# Editing a minibinder against a MaoC-like domain

The target is a MaoC-like domain-containing protein from the Terrabacteria group.

Target sequence: MGHRAGSEAGATGMDTGATAPETRGYDDMADQVYFEDISVGQELPPIKIAPDKQQLVKFAAGSGDFNPLHFDENFPLLKPMGLTENIVHGRFKYAQVGRVVFALAGYKGRVKKFGVSYRGMDMLNKQITAGGVVTAKRQEGGENLVDLDVWTEDPDGKKTTPGTAIVALPSRG

Starting binder: GRFSVEIRVYPSLDSDDEEDVEKEYIFDYPLEDELKEFEDLDLTEAQAYNAVVIKSESKKLPLVDYYLEQGKRVDLMFEEN

The predicted pose of the binder on its target:
Amino acid sequence: MGHRAGSEAGATGMDTGATAPETRGYDDMADQVYFEDISVGQELPPIKIAPDKQQLVKFAAGSGDFNPLHFDENFPLLKPMGLTENIVHGRFKYAQVGRVVFALAGYKGRVKKFGVSYRGMDMLNKQITAGGVVTAKRQEGGENLVDLDVWTEDPDGKKTTPGTAIVALPSRG
Amino acid sequence: GRFSVEIRVYPSLDSDDEEDVEKEYIFDYPLEDELKEFEDLDLTEAQAYNAVVIKSESKKLPLVDYYLEQGKRVDLMFEEN
């Protein structure tokens, strides 16, 4: 029986140094988190991204959100809104928070609830950090539920897109 | 099963009183039918759920942007029922 590395994970999962098969060429597929493995107050792995204009134009094409606020520095509404730069799509930020939430859920988990408030604007080329923290663990209706606070932060640490989520996790037994 | 997407609009980005909601929109969808659109993709169950959430939000995008451009707080909530 291989000994598990006790680093950041601390979990029983398979940290024997084996790498995931290359056939999993999309988002990093971390080991499944089980209800017993997570603690209240635990911070979720963050996602950091500083979208540039090309990325926002690509997101516009993929999402259908062609509001020029996101890529036209001469758009007339920027100045009345007090903006000197283009702003990141709300949906782009929601998607980054979603990556954090769904990474926790994994193969066997399910996202029961996921919502955000758009409370601030994030500027083109500025870093956005999507993060989360476990606020509660509970059992309800035969499910093992984990409550989360989630967010995006701007470079000053302001939570421009705060939210909450509920994830159902499997039990090891 | 079903899921809902809820949008709530508040007077400003700084609004903190949940009673100050100005508008509320609730959309309700059959979850199984929406998940079927992704059956032919090599997705985990979690990835399929995320795709359903993102797709359902995109149908509401003009509504969300309409209020954000006015400097209002917009809340967006996915919930499996």
């Amino acid at each position: 029986m291989g000994h598990r590395a006790g680093s950041e994970a601390g979990a029983t999962g398979m940290d024997t140094g084996a790498t995931a098969p290359e056939t999993r060429g999309y988002d990093d597929m971390a080991d499944q988190v089980y209800f017993e493995d997570i603690s209240v107050g635990q911070e979720l792995p963050p996602i950091k991204i500083a979208p540039d204009k090309q990325q926002l134009v690509k997101f516009a094409a993929g999402s259908g959100d062609f509001n020029p606020l996101h890529f036209d520095e001469n758009f007339p509404l920027l100045k009345p809104m007090g903006l000197t730069e283009n702003i990141v799509h709300g949906r782009f930020k929601y998607a980054q928070v979603g990556r954090v939430v769904f990474a926790l859920a994994g193969y066997k988990g399910r996202v029961k609830k996921f919502g955000v408030s758009y409370r601030g604007m994030d500027m083109l080329n500025k870093q956005i950090t999507a993060g989360g923290v476990v606020t509660a663990k509970r059992q309800e209706g035969g499910e093992n539920l984990v409550d989360l606070d989630v967010w995006t932060e701007d470079p000053d640490g302001k939570k421009t897109t705060p939210g909450t989520a509920i994830v159902a996790l499997p039990s090891r037994g | 099963g079903r899921f809902s997407v809820e949008i709530r609009v508040y007077p400003s980005l700084d609004s903190d009183d949940e009673e100050d909601v100005e508008k509320e929109y609730i959309f309700d969808y059959p979850l199984e039918d929406e998940l079927k659109e992704f059956e032919d993709l090599d997705l985990t169950e979690a990835q399929a759920y995320n795709a359903v959430v993102i797709k359902s939000e995109s149908k509401k995008l003009p509504l969300v942007d309409y209020y954000l451009e006015q400097g209002k707080r917009v809340d967006l909530m996915f919930e499996e029922n």

All structures and outcomes here are model predictions, so experiments might show something different.

## Trial 1

Is there any binding benefit from Tyr49Leu, Ser58Asp and Phe78Met?

Result: No predicted benefit or harm, so the starting binder remains the template, the best design so far. In the binder's second helix, Leu49 gives up tyrosine's contact with target Arg110, and position 58 stays unengaged. In its third strand, Met78 keeps the backbone hydrogen bond to target Phe114 and adds packing there. Gains and losses may cancel.

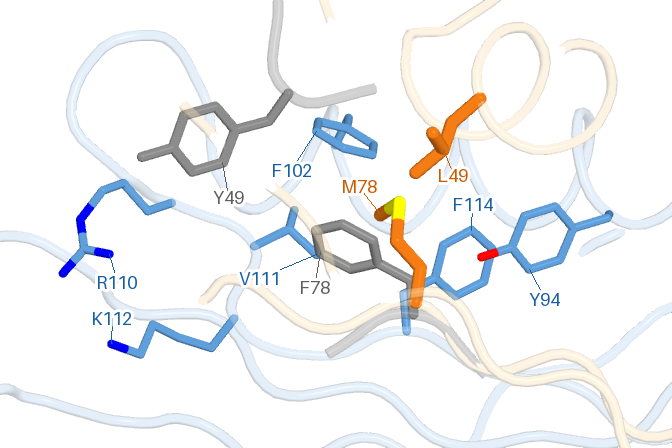
Phe78Met and Tyr49Leu with target Phe114 and Arg110, showing old side chains in gray, new ones in orange and target residues in blue. These views use one predicted model apiece and draw its polar contacts as dashes; only those that persist from model to model count as bonds in the text.

## Trial 2

Is the Tyr49Phe, Leu68Asn and Arg73Gln variant a gain, a loss or neutral?

Result: A large predicted loss. No reliable bound structure emerges. In the template, binder Leu68 rests against target Tyr118, and Arg73 against target Arg119. Polar asparagine may suit the aromatic ring poorly, but any of the edits could be responsible.

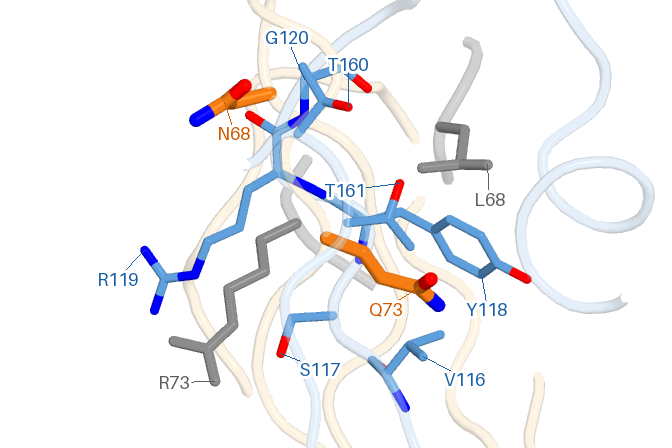
Arg73Gln and Leu68Asn overlaid on the template's pose, with target Tyr118 and Arg119.

## Trial 3

What would happen to binding if Asn50Ala and Arg73Leu were introduced?

Result: It is predicted to weaken sharply. The variant cannot be placed with confidence. Alanine shortens a helix side chain that meets target Phe102. Leu73 removes a positive charge beside target Arg119, yet arginine's long reach may matter more than that repulsion.

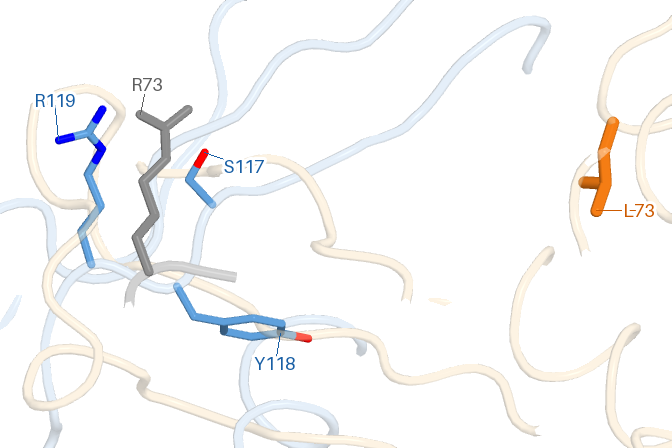
Arg73Leu superimposed on the template's pose, with target Ser117, Tyr118 and Arg119.

## Trial 4

Do Leu13Phe, Ala46Gly and Ile54Lys bring stronger binding than the template's?

Result: Yes, stronger binding is predicted, and this variant becomes the template. In a binder loop, Leu13 met only target Arg119. Phe13 spreads across Tyr118, Arg119, Gly120 and Met121 and makes a backbone hydrogen bond to Arg119. Gly46 and Lys54 merely graze the target, so the broad ring is the likeliest contributor, although the binder also shifts and gains hydrogen bonds to target Gly90 and His70.

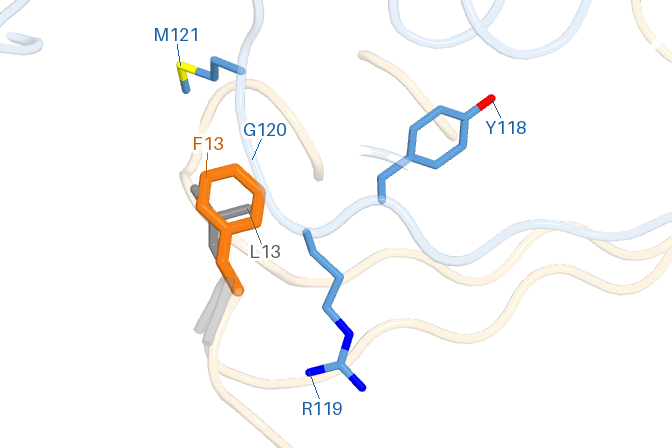
Leu13Phe with target Tyr118, Arg119, Gly120 and Met121.

## Trial 5

Does binding benefit from Glu57Tyr, Val64Glu and Met77Glu?

Result: No, they are a predicted liability. Binder Glu64 and Glu77 form salt bridges with target Arg91 and Lys113. However, helix position 57 loses target Tyr94, and the hydrogen bond to target Gly90 disappears. Exposed charge pairs compete with water and may not repay those losses.

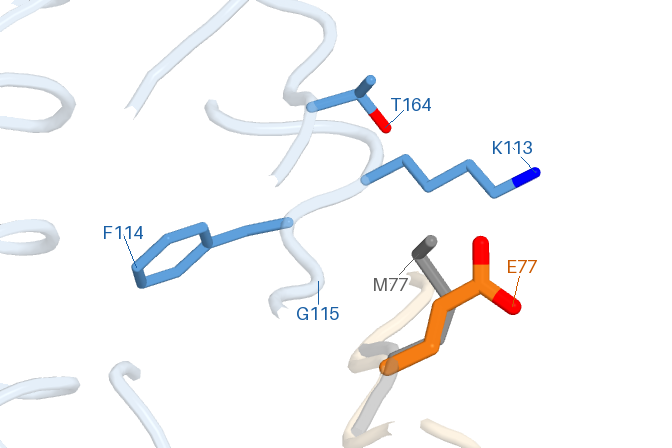
Met77Glu with target Lys113, Phe114 and Gly115.

## Trial 6

Do Gly46Tyr and Asn50Val count as a gain, a loss or neutral?

Result: A predicted loss. The binder moves, bringing its Tyr46 and Tyr49 against target Phe59, while Val50 loses asparagine's light contacts, including target Phe102. The bulky ring at 46 may push the helix into a less favorable position.

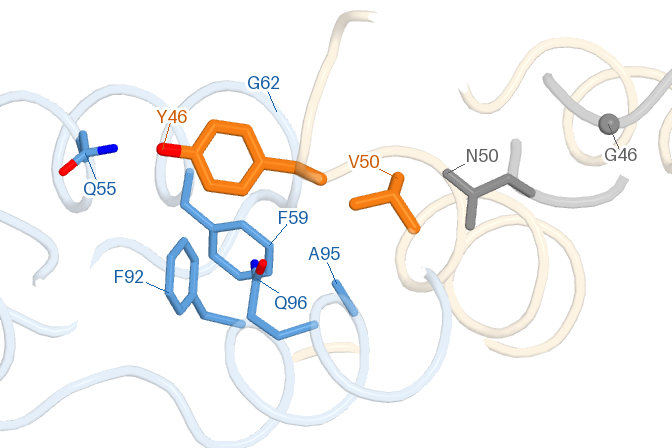
Gly46Tyr and Asn50Val with target Phe59, Phe92 and Ala95, the old binder overlaid on the new pose.

## Trial 7

Suppose the binder carried Glu45Ile, Asp75Phe and Glu80Tyr: how would it fare?

Result: Binding is expected to weaken. Ile45 reaches target Tyr94, but the binder's strand loses polar links. Phe75 lies against target Gly115 and Val116 without aspartate's hydrogen bond to Ser117. Tyr80 keeps its backbone bond but cannot form glutamate's salt bridges to target Arg110 and Lys112. This basic patch probably prefers an acid.

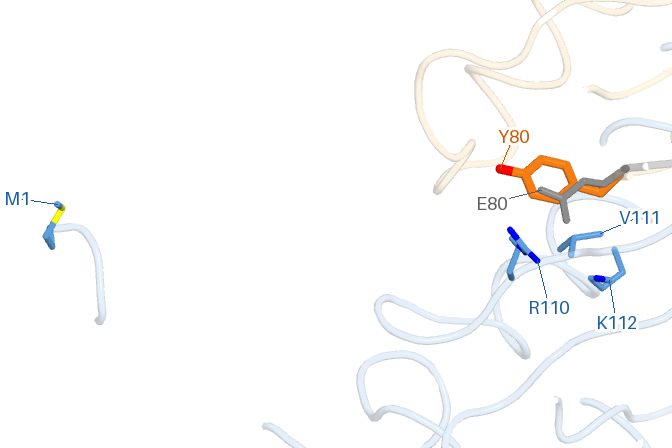
Glu80Tyr with target Arg110, Val111 and Lys112.

## Trial 8

Do Lys55Gly and Met77Tyr strengthen binding?

Result: No, predicted binding weakens. Binder position 55 has no lasting target contact either way, and Tyr77 meets target Lys113 and Gly115 just as methionine did. The contacts leave the decline unexplained, though glycine can destabilize a helix.

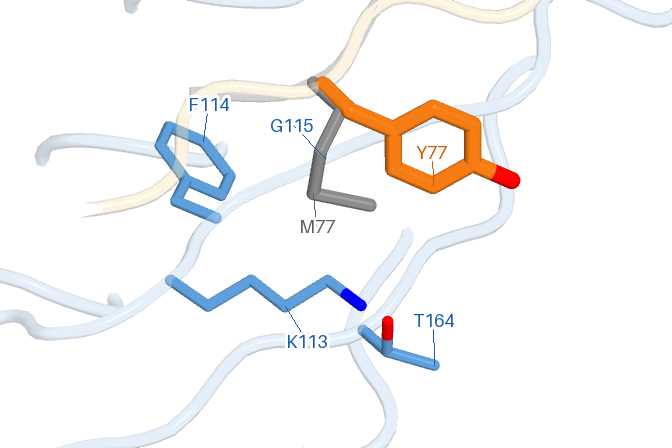
Met77Tyr with target Lys113, Phe114 and Gly115.

## Trial 9

Is there any benefit from Lys54Val, Glu57Met and Leu61Met?

Result: Yes, a large predicted benefit, making this the new template. Along the binder's helix, Val54 meets target Phe102 and forms a backbone hydrogen bond to Tyr94. Met57 keeps target Tyr94 and adds Phe114. Met61 keeps target Arg91, trading Ser63 and Gly64 for Gly90 and Tyr94. The repositioned helix also reaches target Tyr107. Flexible, nonpolar methionines plausibly fit this aromatic surface well, though the credit belongs to the set.

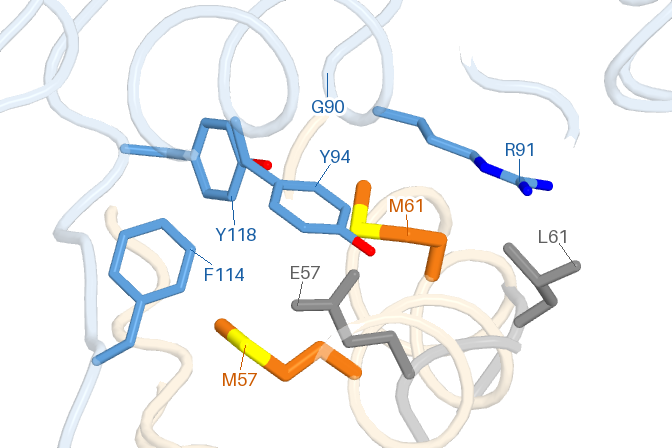
Leu61Met and Glu57Met with target Arg91, Tyr94 and Phe114, the old binder overlaid on the new pose.

## Trial 10

How should Phe13Leu, Met61Leu and Met77Leu be labelled: gain, loss or neutral?

Result: A large predicted loss. The binder shifts, and none of the leucines holds a contact. Position 13 leaves the target's Tyr118 to Met121 stretch, 61 leaves Gly90, Arg91 and Tyr94, and 77 leaves Lys113 and Gly115. Leucine made contacts at 13 and 61 in the starting binder, so its fit probably depends on context.

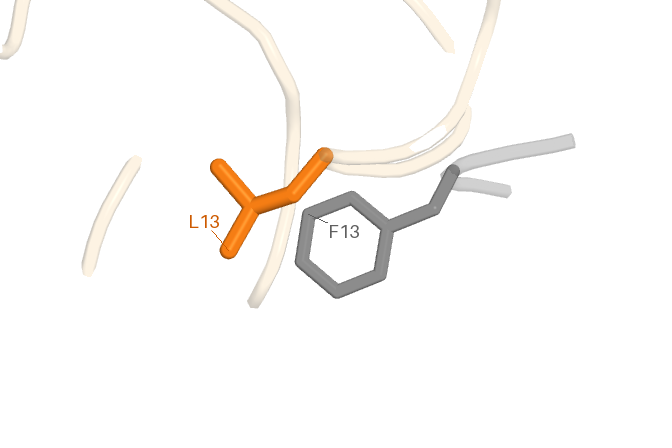
Phe13Leu, the old binder overlaid on the new pose, with no target residue near enough to draw.

## Trial 11

What would Phe13Met, Asp75Glu and Glu80Pro do to binding?

Result: It is expected to fall steeply. The binder docks differently, and all three positions lose their contacts. Proline has neither the charge that paired with target Arg110 nor a backbone NH for pairing with Lys112. Losing the Phe13 ring and lengthening the acid beside target Ser117 may also contribute.

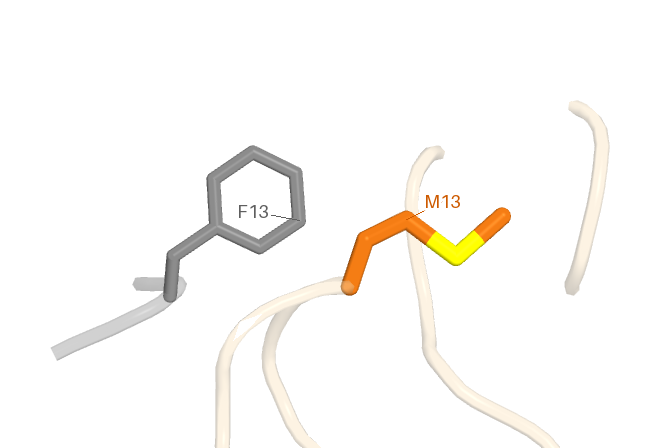
Phe13Met, the old binder overlaid on the new pose, with no target residue in drawing range.

## Trial 12

Do Asp40Leu and Met61Tyr give tighter binding than the template's?

Result: No, modelled binding weakens. Binder loop position 40 stays off the target, while Tyr61 loses methionine's contacts with target Gly90, Arg91 and Tyr94. A rigid ring may fit poorly where a flexible chain settled.

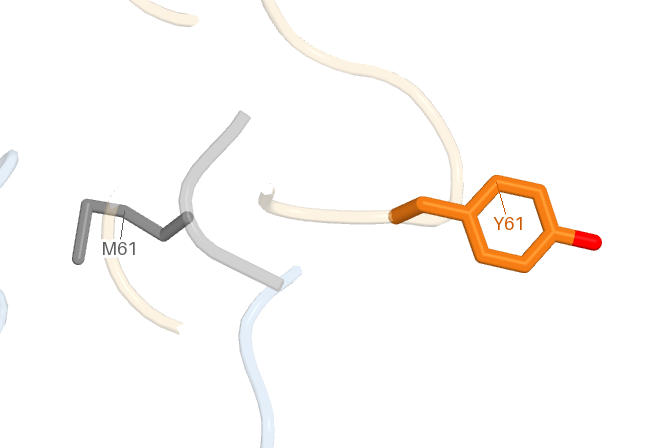
Met61Tyr, the old binder overlaid on the new pose, with no target residue close enough to show.

## Trial 13

Does any benefit come from Phe13Leu, Arg73Lys and Asp75Pro?

Result: None, as they are a severe predicted liability. No dependable complex is obtained. The edits remove the binder's loop ring and replace both Arg73 and Asp75, which hydrogen-bond to target Ser117. Proline may also distort the strand.

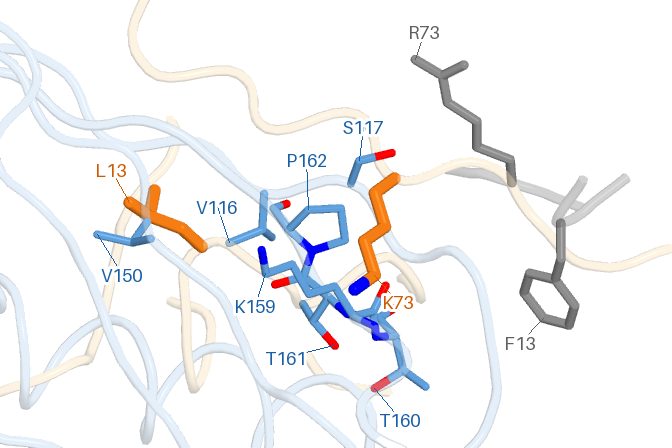
Phe13Leu and Arg73Lys overlaid on the template's pose, with target Val116, Ser117 and Thr160.

## Trial 14

Are Asp40Gly, Leu41Arg and Met61Ile a gain, a loss or neutral?

Result: A predicted loss. In the binder's loop, Gly40 stays clear of the target and Arg41 only brushes target His3. Ile61 keeps target Arg91 but loses Gly90 and Tyr94, suggesting that a shorter, branched chain lacks methionine's reach.

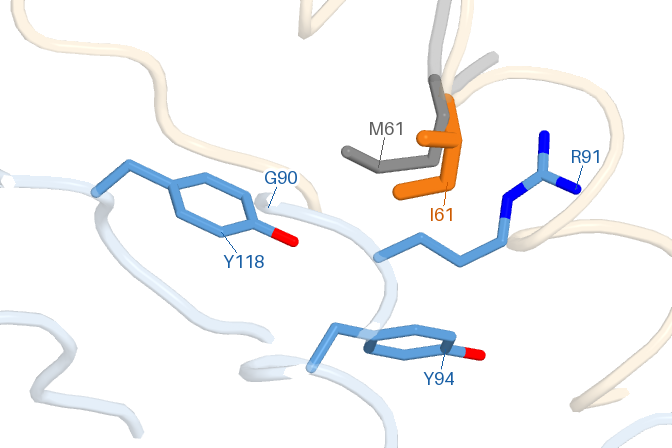
Met61Ile with target Gly90, Arg91 and Tyr94.

## Trial 15

If Tyr49His and Val54Lys were introduced, what would happen to binding?

Result: It is predicted to improve, and this variant becomes the template. Like tyrosine, His49 lies against target Arg110 and hydrogen-bonds to the Val111 backbone. Lys54 keeps target Phe102 but loses the bond to Tyr94. Binder Thr44 and Asn50 gain hydrogen bonds to the backbones of target Tyr107 and Gly109, perhaps because the smaller ring lets the helix settle closer.

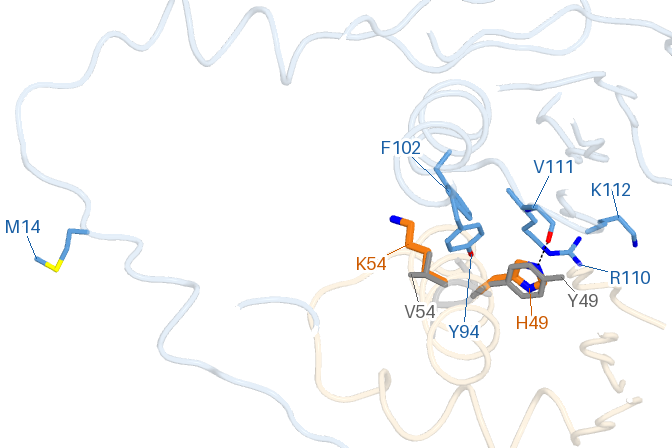
Tyr49His and Val54Lys with target Phe102, Arg110 and Val111.

## Trial 16

Do Met61Asp and Leu76Gln make binding stronger?

Result: No, predicted binding is far weaker. The binder has no trustworthy placement. Short, charged aspartate probably cannot reproduce methionine's packing against target Gly90 and Arg91. Polar Gln76 may also unsettle the strand where it pairs with target Val116.

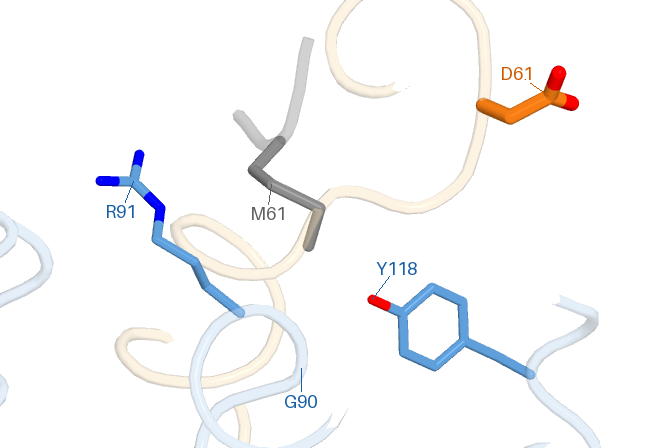
Met61Asp superimposed on the template's pose, with target Gly90, Arg91 and Tyr118.

## Trial 17

Is there any binding benefit from Ser58Arg, Leu68Ala and Glu69Ile?

Result: Neither benefit nor harm is predicted, so the template stays. Binder Arg58 loses a backbone hydrogen bond to target Arg91, and Ala68 only skims target Tyr118. Ile69 trades a hydrogen bond to target Asn67 for nonpolar contact with target Leu69. Binder Met61 now reaches Tyr118, which may compensate.

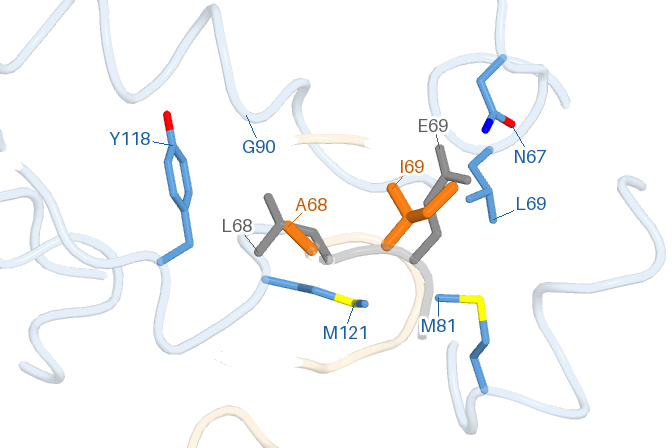
Glu69Ile and Leu68Ala with target Asn67, Leu69 and Tyr118.

## Trial 18

Which label fits Lys54Phe, Asp75His and Phe78Arg: gain, loss or neutral?

Result: A large predicted loss. Binder Phe54 leaves target Phe102 for Tyr94, and His75 loses the hydrogen bond to target Ser117. Arg78 keeps its backbone bond to target Phe114 but no longer rests against Lys112, possibly through charge repulsion. Binder His49 and Asn50 also lose their bonds to target Val111 and Gly109.

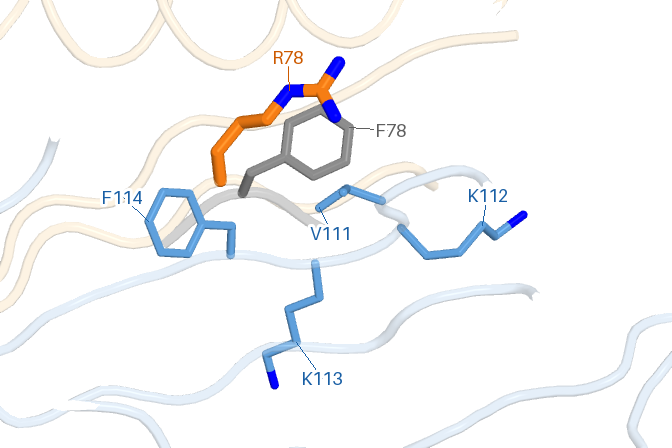
Phe78Arg with target Lys112, Lys113 and Phe114.

## What this target wants

The best design comes from trial 15 and is predicted to bind far better than the starting binder. It carries Leu13Phe, Ala46Gly, Tyr49His, Ile54Lys, Glu57Met and Leu61Met.

Final binder: GRFSVEIRVYPSFDSDDEEDVEKEYIFDYPLEDELKEFEDLDLTEGQAHNAVVKKSMSKKMPLVDYYLEQGKRVDLMFEEN

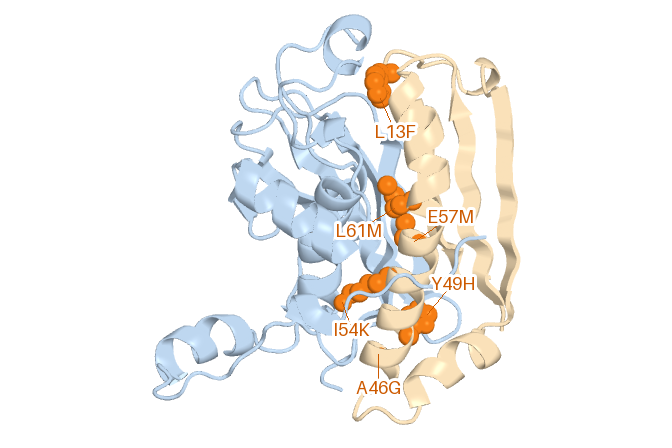
The final complex, with the target pale blue, the binder pale orange and side chains that differ from the start as orange spheres.

Because the edits came in groups, individual preferences are inferences. The predictions favor an intact binder strand, with the backbones of Val74, Leu76, Phe78 and Glu80 pairing with target Tyr118, Val116, Phe114 and Lys112. They favor Arg73 and Asp75 beside target Ser117, Met77 against Lys113, and an acid at 80 facing Arg110 and Lys112.

On the binder's helix, they favor flexible, nonpolar methionines at 57, against target Tyr94 and Phe114, and at 61, against Gly90 and Arg91. His49 and Asn50 supply hydrogen bonds to the target backbone, and either lysine or valine at 54 can meet target Phe102. In the binder's loop, an aromatic ring at 13 covers target Tyr118 to Met121. Positions 58, 68 and 69 appear more tolerant.

The predictions disfavor prolines in the pairing strand, branched, aromatic or acidic replacements for Met61, and giving up existing packing or hydrogen bonds merely to add salt bridges or bulk.